Engineer: The target is universal stress protein YxiE, from Bacillota: MLCSKILVAYDGSDLSERSLEKAIEIAQMNAAIEMDILYTVDIPRTPYIVEDAFNSMQASMHQHGDDILAEAKAKLSSIENTFRFFKTEGQASQVILEHAEQHGCDLIVMGSRGLSGVKELLGSVSHHVVQYSSIPVFIVK
The starting binder is a nanobody, numbered here sequentially along its chain: QVQLVESGGGLVQAGGSLRLSCAASGSIYGVYMTGWYRQAPGKQRELVAAIFVDGTLYYADSVKGRFTLSRDNAKNTVYLQMNSLKPEDTAVYYCNVLSRGEYWGQGTQVTVSS

Co-folded model of the target and the binder:
């Protein structure tokens, strides 16, 4: 068996949609394969913003994550496999790596964030995940 | 690279109105916040109005009821309608887009005479 529990890093972008599609293709090889769909809320540091605006931005980012995961859930409604959905606040690459370890994932599926060339093909999150993951990472372009 | 271009600033009498526009030269992905800051001479830059990723709006207390932010996603453009302008609104107004990176316009001067 190639894997038993896939972690899909998902943010609703076109690239993460393709990542989800690839993870579904893998999962359909065996209905016993489980999938964790993870959205990371990565709150930026911004020194020009007052507390009220910052709190509103944080709340908005969390609501957006809920909406994105709801869209993913709708796309998975016809798939037989077990899916679990997570929204976790923190630095994206660390959240991804920590989730995989804590939840016993044995494959990470995620998109690259680059446009062209080697450094454009991998964004900072995917580069860090590939570098530090102890399990296979499937990068979707 | 994506550029933000502001327009609509100028000189106006107190009680008057101006409409600022900010057009992006292309799409920016992963936007958390789009809005307007202003900076008066000798003061720190302050957030005036913003629209967040889920569509909710923020206004600074000093402009609530007088300024209205709107967005046209098809044109990659954000607008700030400024009514009942006061001399205290005199500043350089900067368009800002916050994503994983941060984008700033060059600024447009708004001057409100008493």
């Amino acid at each position: 068996m190639l894997c038993s529990k896939i972690l899909v890093a998902y943010d609703g972008s076109d690239l993460s949609e393709r990542s989800l599609e690839k993870a579904i293709e893998i999962a359909q090889m065996n209905a016993a394969i489980e999938m964790d769909i993870l959205y990371t809320v990565d709150i930026p540091r911004t020194p020009y913003i007052v507390e009220d605006a910052f709190n509103s931005m944080q709340a908005s980012m969390h609501q957006h994550g809920d909406d994105i995961l709801a869209e993913a859930k709708a796309k998975l409604s016809s798939i037989e496999n077990t899916f679990r959905f997570f929204k976790t606040e923190g630095q994206a690459s660390q959240v991804i790596l920590e989730h995989a370890e804590q939840h016993g994932c044995d494959l990470i599926v995620m998109g690259s964030r680059g446009l062209s060339g080697v450094k454009e093909l991998l964004g900072s999150v995917s580069h860090h995940v590939v570098q530090y993951s102890s399990i296979p990472v499937f990068i979707v372009k | 690279q994506v550029q933000l271009v502001e327009s609509g600033g100028g000189l106006v009498q107190a009680g008057g109105s101006l409409r600022l526009s900010c057009a992006a030269s292309g799409s920016i992905y992963g936007v958390y916040m789009t809005g307007w800051y202003r900076q008066a001479p000798g003061k720190q830059r302050e957030l005036v109005a913003a629209i967040f990723v889920d569509g909710t709006l923020y206004y600074a207390d000093s402009v609530k009821g007088r300024f209205t932010l709107s967005r046209d996603n098809a044109k990659n453009t954000v607008y700030l309608q400024m009514n009942s302008l006061k001399p205290e609104d005199t500043a350089v107004y900067y368009c800002n887009v916050l994503s994983r990176g941060e984008y700033w316009g060059q600024g447009t001067q708004v001057t409100v005479s008493s």
Both the structures and the outcomes we discuss are computed, from predicted models judged at the interface, and none has been measured. Trial 1 combines F52S in CDR2 with R100A in CDR3. What do those residues do beforehand?

Analyst: The binder's Phe52 lies against Ala53, Ser56, Met57 and Ser60 of the target, while its Arg100 only grazes Ser124 and Val125. The pair is predicted to bind much worse, so the starting design remains the best design so far. Neither new residue has a placement the model can be trusted on. A likely reason is that serine is too small and polar to replace an aromatic ring against Met57, though this trial can't separate the two edits.

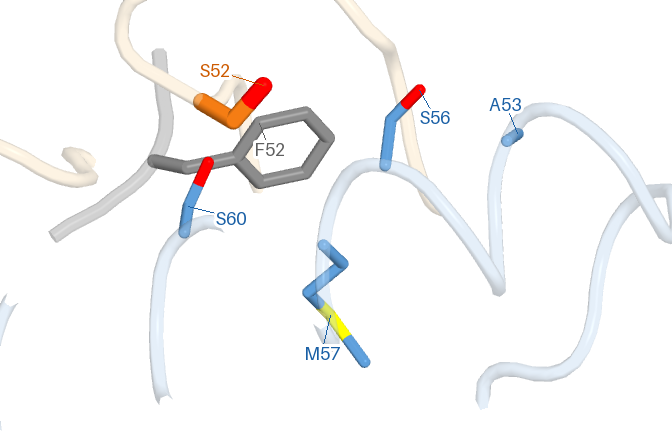
F52S in close-up, with the old side chain gray, the new one orange, and the target's Ala53, Ser56, Met57 and Ser60 blue. Here and below, any dashes link polar atoms that lie close in one sampled model; the discussion ignores those that don't recur across predictions.

Engineer: Trial 2 keeps a ring at that position, with F52Y, and adds Y58G, also in CDR2. What does Tyr58 touch?

Analyst: The binder's Tyr58 rests on the target's Ala53, next to the area Phe52 covers. Together the edits are predicted to be strongly deleterious, and neither is kept. The binder settles in a different pose, where Tyr52 meets the target's Val50, Ala53 and Phe54, and Gly58 makes only light contact with Ile49 and Val50. Glycine has no side chain to fill the space tyrosine held, which may contribute, but the added hydroxyl at 52 could matter too.

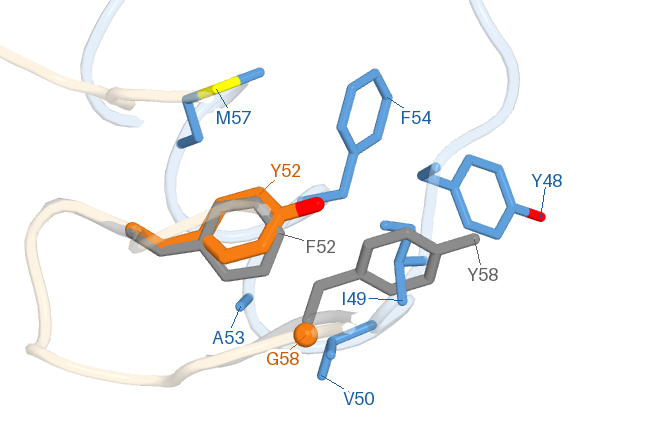
F52Y and Y58G, with the old binder laid onto the new pose, beside the target's Tyr48, Ile49, Val50, Ala53, Phe54 and Met57.

Engineer: Trial 3 changes the same two positions again, to F52D and Y58V. So an acid replaces the phenylalanine, and a smaller greasy residue replaces the tyrosine.

Analyst: The contacts at stake are the same: Phe52 on Ala53, Ser56, Met57 and Ser60, and Tyr58 on Ala53. Once more the prediction is for much worse binding, and the best design so far is unchanged. The model finds no reliable position for either new side chain. Aspartate's charge is probably a poor match for a surface that includes Met57, but the share owed to Y58V is unknown.

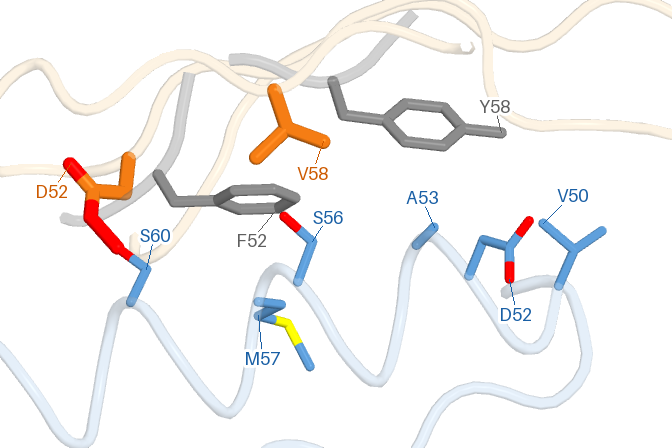
F52D and Y58V in close-up, with the target's Val50, Asp52, Ala53, Ser56, Met57 and Ser60.

Engineer: Trial 4 moves to CDR3 with a single edit, E102I. Is Glu102 doing much?

Analyst: Very little: the binder's Glu102 just brushes the target's Thr46. The edit is predicted to be neutral, so it isn't carried forward. Ile102 does gain a contact, lying against the target's Pro47. Greasy against greasy is reasonable chemistry, yet the extra contact brings no predicted gain, and the contacts don't say why.

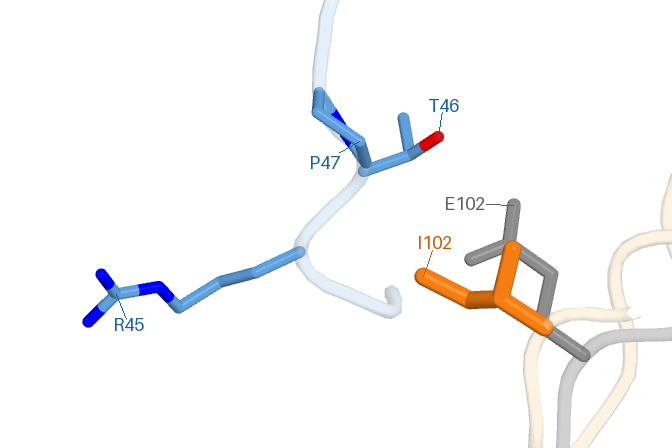
E102I in close-up, with the target's Arg45, Thr46 and Pro47.

Engineer: Trial 5 is Y32F in CDR1, which removes a hydroxyl and leaves the ring.

Analyst: The binder's Tyr32 sits against Pro44 and Met61 of the target. Predicted binding is about the same after the edit, and Tyr32 stays. Phe32 touches the same two residues. The hydroxyl has no hydrogen bond to the target in the model, which probably explains why losing it costs nothing.

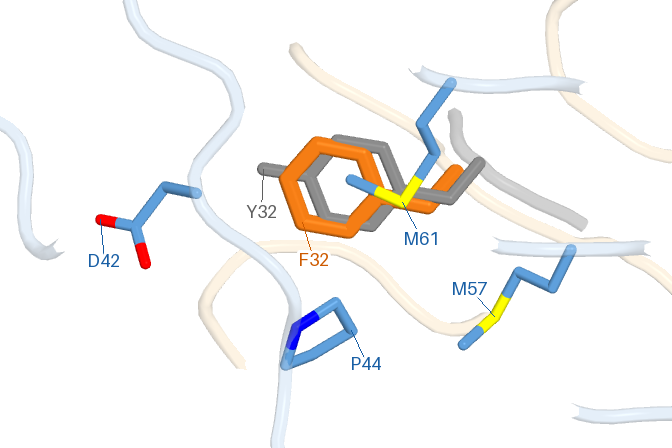
Y32F in close-up, with the target's Asp42, Pro44, Met57 and Met61.

Engineer: Trial 6 pairs D54Q in CDR2 with R100G in CDR3. What does Asp54 contribute?

Analyst: The binder's Asp54 packs against the target's Ser60 and hydrogen-bonds to it twice over, through its backbone and through its side chain. Arg100 still has only its faint contact with Ser124 and Val125. The two edits together are predicted to be strongly deleterious, and both are dropped. Gln54 keeps the backbone bond, reaches Gln63 and His64, and gains a hydrogen bond to His64. Gly100 has no lasting contact, and the neighbouring Val53 loses its backbone hydrogen bond to Ser60. That loss may outweigh the gains, perhaps because the longer glutamine crowds the site.

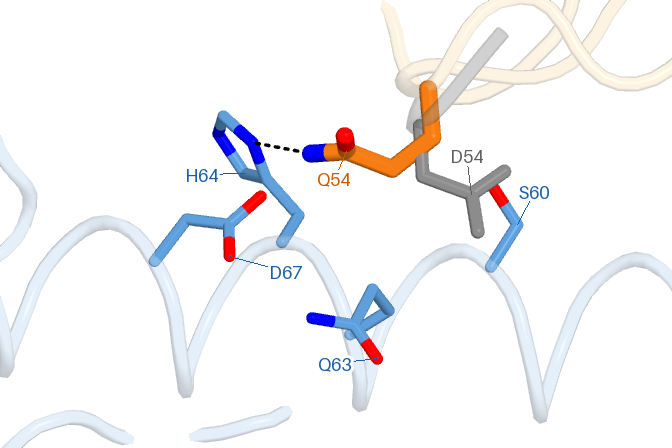
D54Q in close-up, with the target's Ser60, Gln63, His64 and Asp67.

Engineer: Trial 7 tests position 52 alone, with F52P.

Analyst: Here nothing else changes, so the result belongs to this edit. Phe52 again starts out covering the target's Ala53, Ser56, Met57 and Ser60. F52P is predicted to bind much worse, and the phenylalanine is retained. Pro52 has no dependable placement. Proline is greasy, but it is smaller than phenylalanine and has no aromatic ring, so it likely can't cover the same patch.

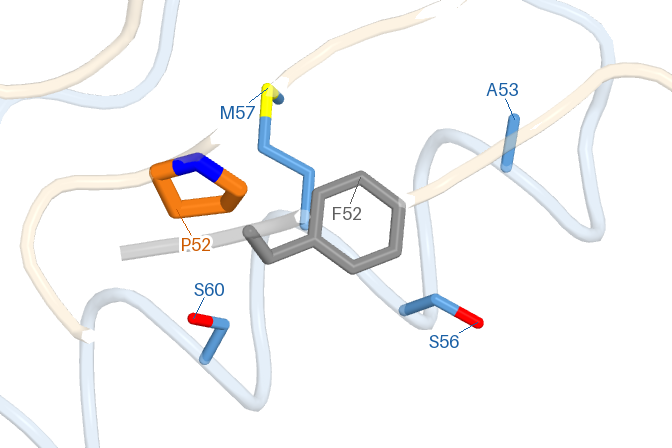
F52P in close-up, with the target's Ala53, Ser56, Met57 and Ser60.

Engineer: Trial 8 isolates position 100, with R100K. The positive charge stays.

Analyst: Arg100's hold on the target is slight, just a brush with Ser124 and Val125. The swap is predicted to be neutral, and arginine stays in the best design so far. Lys100 keeps no steady contact at all. With so little contact to lose, an unchanged result is unsurprising.

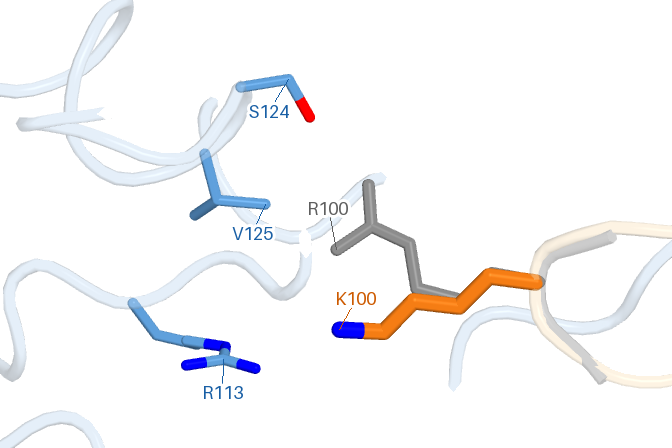
R100K in close-up, with the target's Arg113, Ser124 and Val125.

Engineer: Trial 9 returns to CDR2 with D54L and Y58T together.

Analyst: That puts at risk Asp54's paired hydrogen bonds to the target's Ser60 and Tyr58's contact with Ala53. The combination is predicted to bind much worse and goes no further. Neither Leu54 nor Thr58 can be placed with confidence. Leucine can't make a side-chain hydrogen bond to Ser60, and threonine is much smaller than tyrosine, so either edit could be to blame.

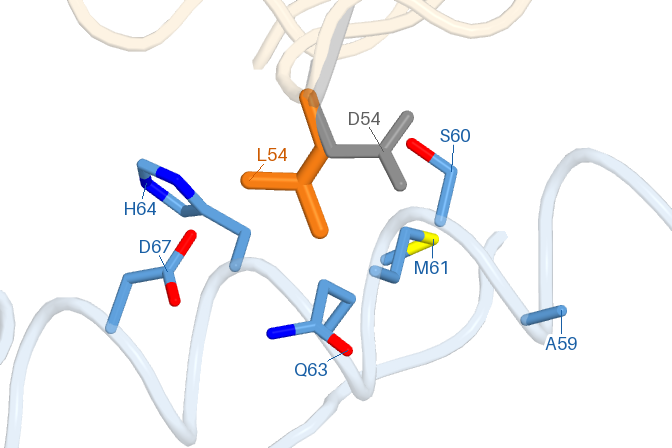
D54L, with the variant laid onto the earlier design's pose, beside the target's Ala59, Ser60, Met61, Gln63, His64 and Asp67.

Engineer: Trial 10 joins Y58P to R100K, the lysine edit we have already seen alone.

Analyst: Tyr58 lies on the target's Ala53, and Arg100 barely reaches Ser124 and Val125. The pair is predicted to be strongly deleterious, so the best design so far stands. Both new residues lack a trustworthy position. Because R100K alone is neutral on this same design, Y58P is the probable cause; proline lacks tyrosine's broad aromatic side chain.

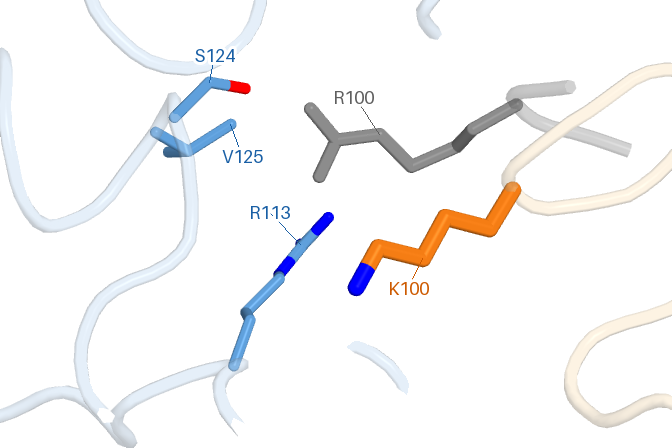
R100K, with the variant laid onto the earlier design's pose, beside the target's Arg113, Ser124 and Val125.

Engineer: Trial 11 has D54A and T56S, both in CDR2 and both reducing a side chain.

Analyst: Asp54 begins with its two kinds of hydrogen bond to the target's Ser60, and the binder's Thr56 lightly touches that same serine. This double edit is predicted to bind better, so Ala54 and Ser56 are both carried forward. Ala54 gives up the side-chain hydrogen bond but keeps the backbone one, and now packs on Gln63 and His64 as well as Ser60. Ser56 touches Ser60 as lightly as threonine did. A small, uncharged residue may simply sit more comfortably at 54, though T56S could have a share in the gain.

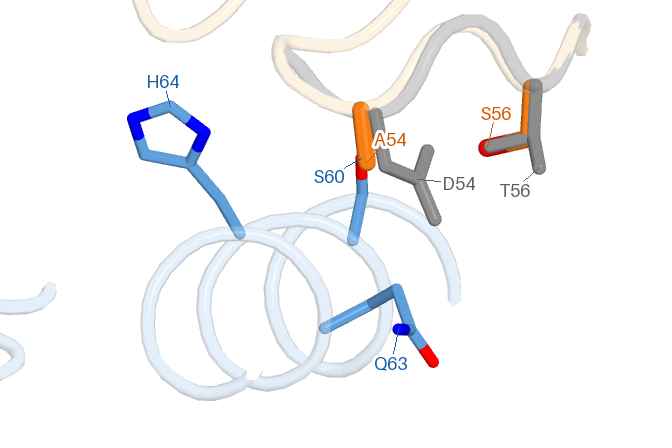
D54A and T56S in close-up, with the target's Ser60, Gln63 and His64.

Engineer: On that new design, trial 12 tries V53R, next door to Ala54.

Analyst: The binder's Val53 packs among Ser60, Met61 and His64 of the target, and its backbone hydrogen-bonds to Ser60. V53R is predicted to be strongly deleterious, and valine remains. No confident position emerges for Arg53. Arginine is far longer than valine and charged, which probably suits this close contact badly.

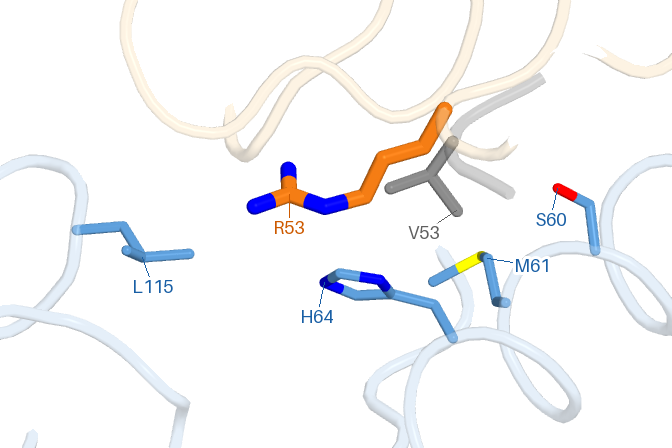
V53R in close-up, with the target's Ser60, Met61, His64 and Leu115.

Engineer: Trial 13 is R100H. Has Arg100's role changed in the current design?

Analyst: Yes, it now hydrogen-bonds to the target's Ser116. Even so, the edit is predicted to be neutral, and Arg100 is kept. His100 only skims Ser116. The lost hydrogen bond evidently counts for little in the prediction, perhaps because it is a lone polar contact.

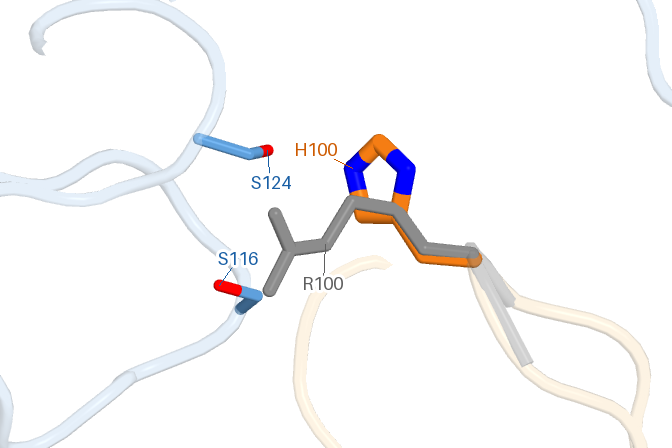
R100H in close-up, with the target's Ser116 and Ser124.

Engineer: Trial 14 repeats E102I, this time with Ala54 and Ser56 in place.

Analyst: Glu102 still no more than brushes the target's Thr46. Predicted binding again hardly moves, so glutamate stays. Ile102 rests on Pro47 as before, and Arg100 picks up a hydrogen bond to Ser124. Neither contact yields a predicted advantage, and the model offers no clear reason.

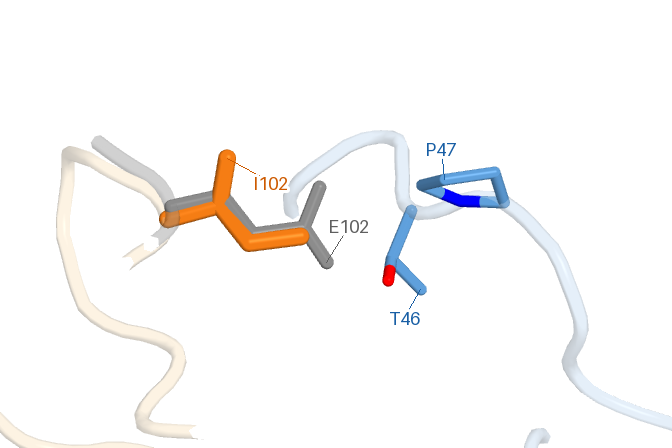
E102I in close-up on the updated design, with the target's Thr46 and Pro47.

Engineer: Trial 15 is A54R, putting a long, positive side chain where the small one now sits.

Analyst: Ala54 packs on the target's Ser60, Gln63 and His64, with its backbone hydrogen-bonded to Ser60. The edit is predicted to bind much worse, and alanine holds its place. Yet Arg54 retains all those contacts and adds a salt bridge with the target's Asp67. The contact list therefore doesn't explain the drop; the bulk of arginine is one possible cause.

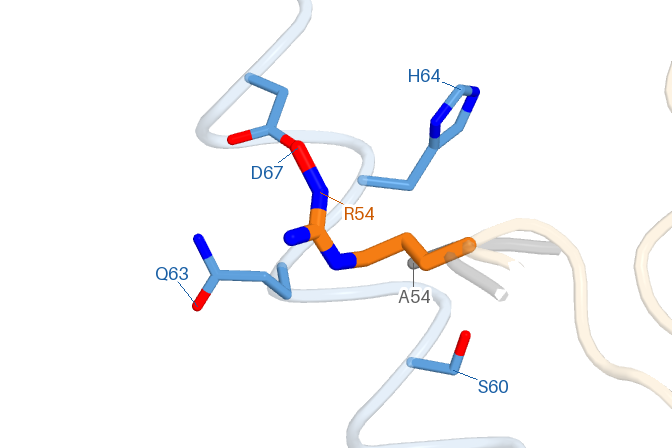
A54R in close-up, with the target's Ser60, Gln63, His64 and Asp67.

Engineer: Trial 16 goes back to CDR1 with Y32V, which removes the ring altogether.

Analyst: Tyr32 is still against the target's Pro44 and Met61. Y32V is predicted to be beneficial, and Val32 joins the best design so far. It touches the same two residues. Elsewhere, Arg100 gains a hydrogen bond to Ser124 and Glu102 gains one to Thr46. Valine's compact, greasy side chain seems to be enough here, and those new polar contacts may help.

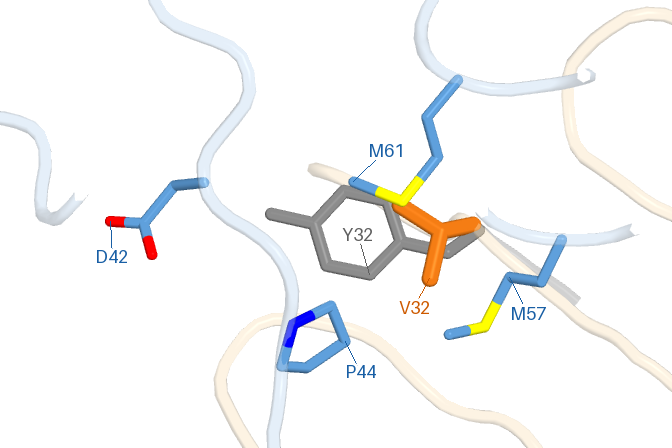
Y32V in close-up, with the target's Asp42, Pro44, Met57 and Met61.

Engineer: Where does that leave the overall best?

Analyst: It is the design from trial 16, which carries Y32V, D54A and T56S and is predicted to bind far better than the start: QVQLVESGGGLVQAGGSLRLSCAASGSIYGVVMTGWYRQAPGKQRELVAAIFVAGSLYYADSVKGRFTLSRDNAKNTVYLQMNSLKPEDTAVYYCNVLSRGEYWGQGTQVTVSS

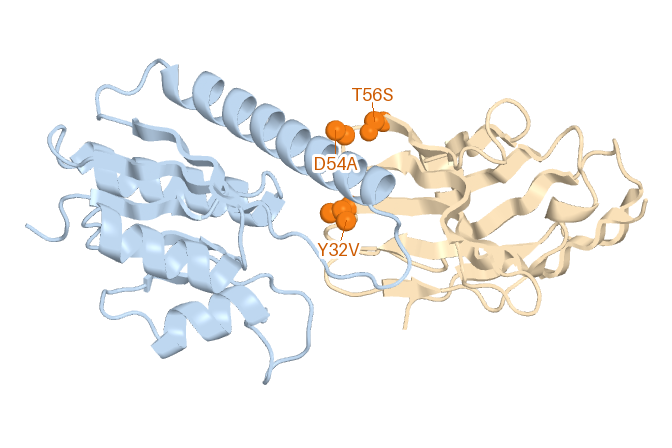
The whole final complex, with the target pale blue, the binder pale orange, and the side chains that differ from the start shown as orange spheres.

Engineer: What does this target want from a binder?

Analyst: The predictions favor a CDR2 that fits closely against the target's helical surface around Ala53 to His64. Position 52 needs phenylalanine: proline alone fails, and serine, aspartate and tyrosine fail in combinations. Position 53 suits a compact, greasy valine whose backbone bonds to Ser60, and arginine should be avoided there. Position 54 favors small, uncharged alanine, with some credit possibly due to T56S. Arginine fails there despite its salt bridge, while glutamine and leucine fail only alongside other edits. Tyrosine is the safe choice at 58, where proline looks harmful and glycine, valine and threonine were never tested alone.

At position 32, a greasy side chain against Pro44 and Met61 is what matters; phenylalanine matches tyrosine, and valine does better. Positions 100 and 102 are tolerant: lysine or histidine at 100, and isoleucine at 102, change little. The wider lesson is that an added contact, even a salt bridge, doesn't guarantee better predicted binding.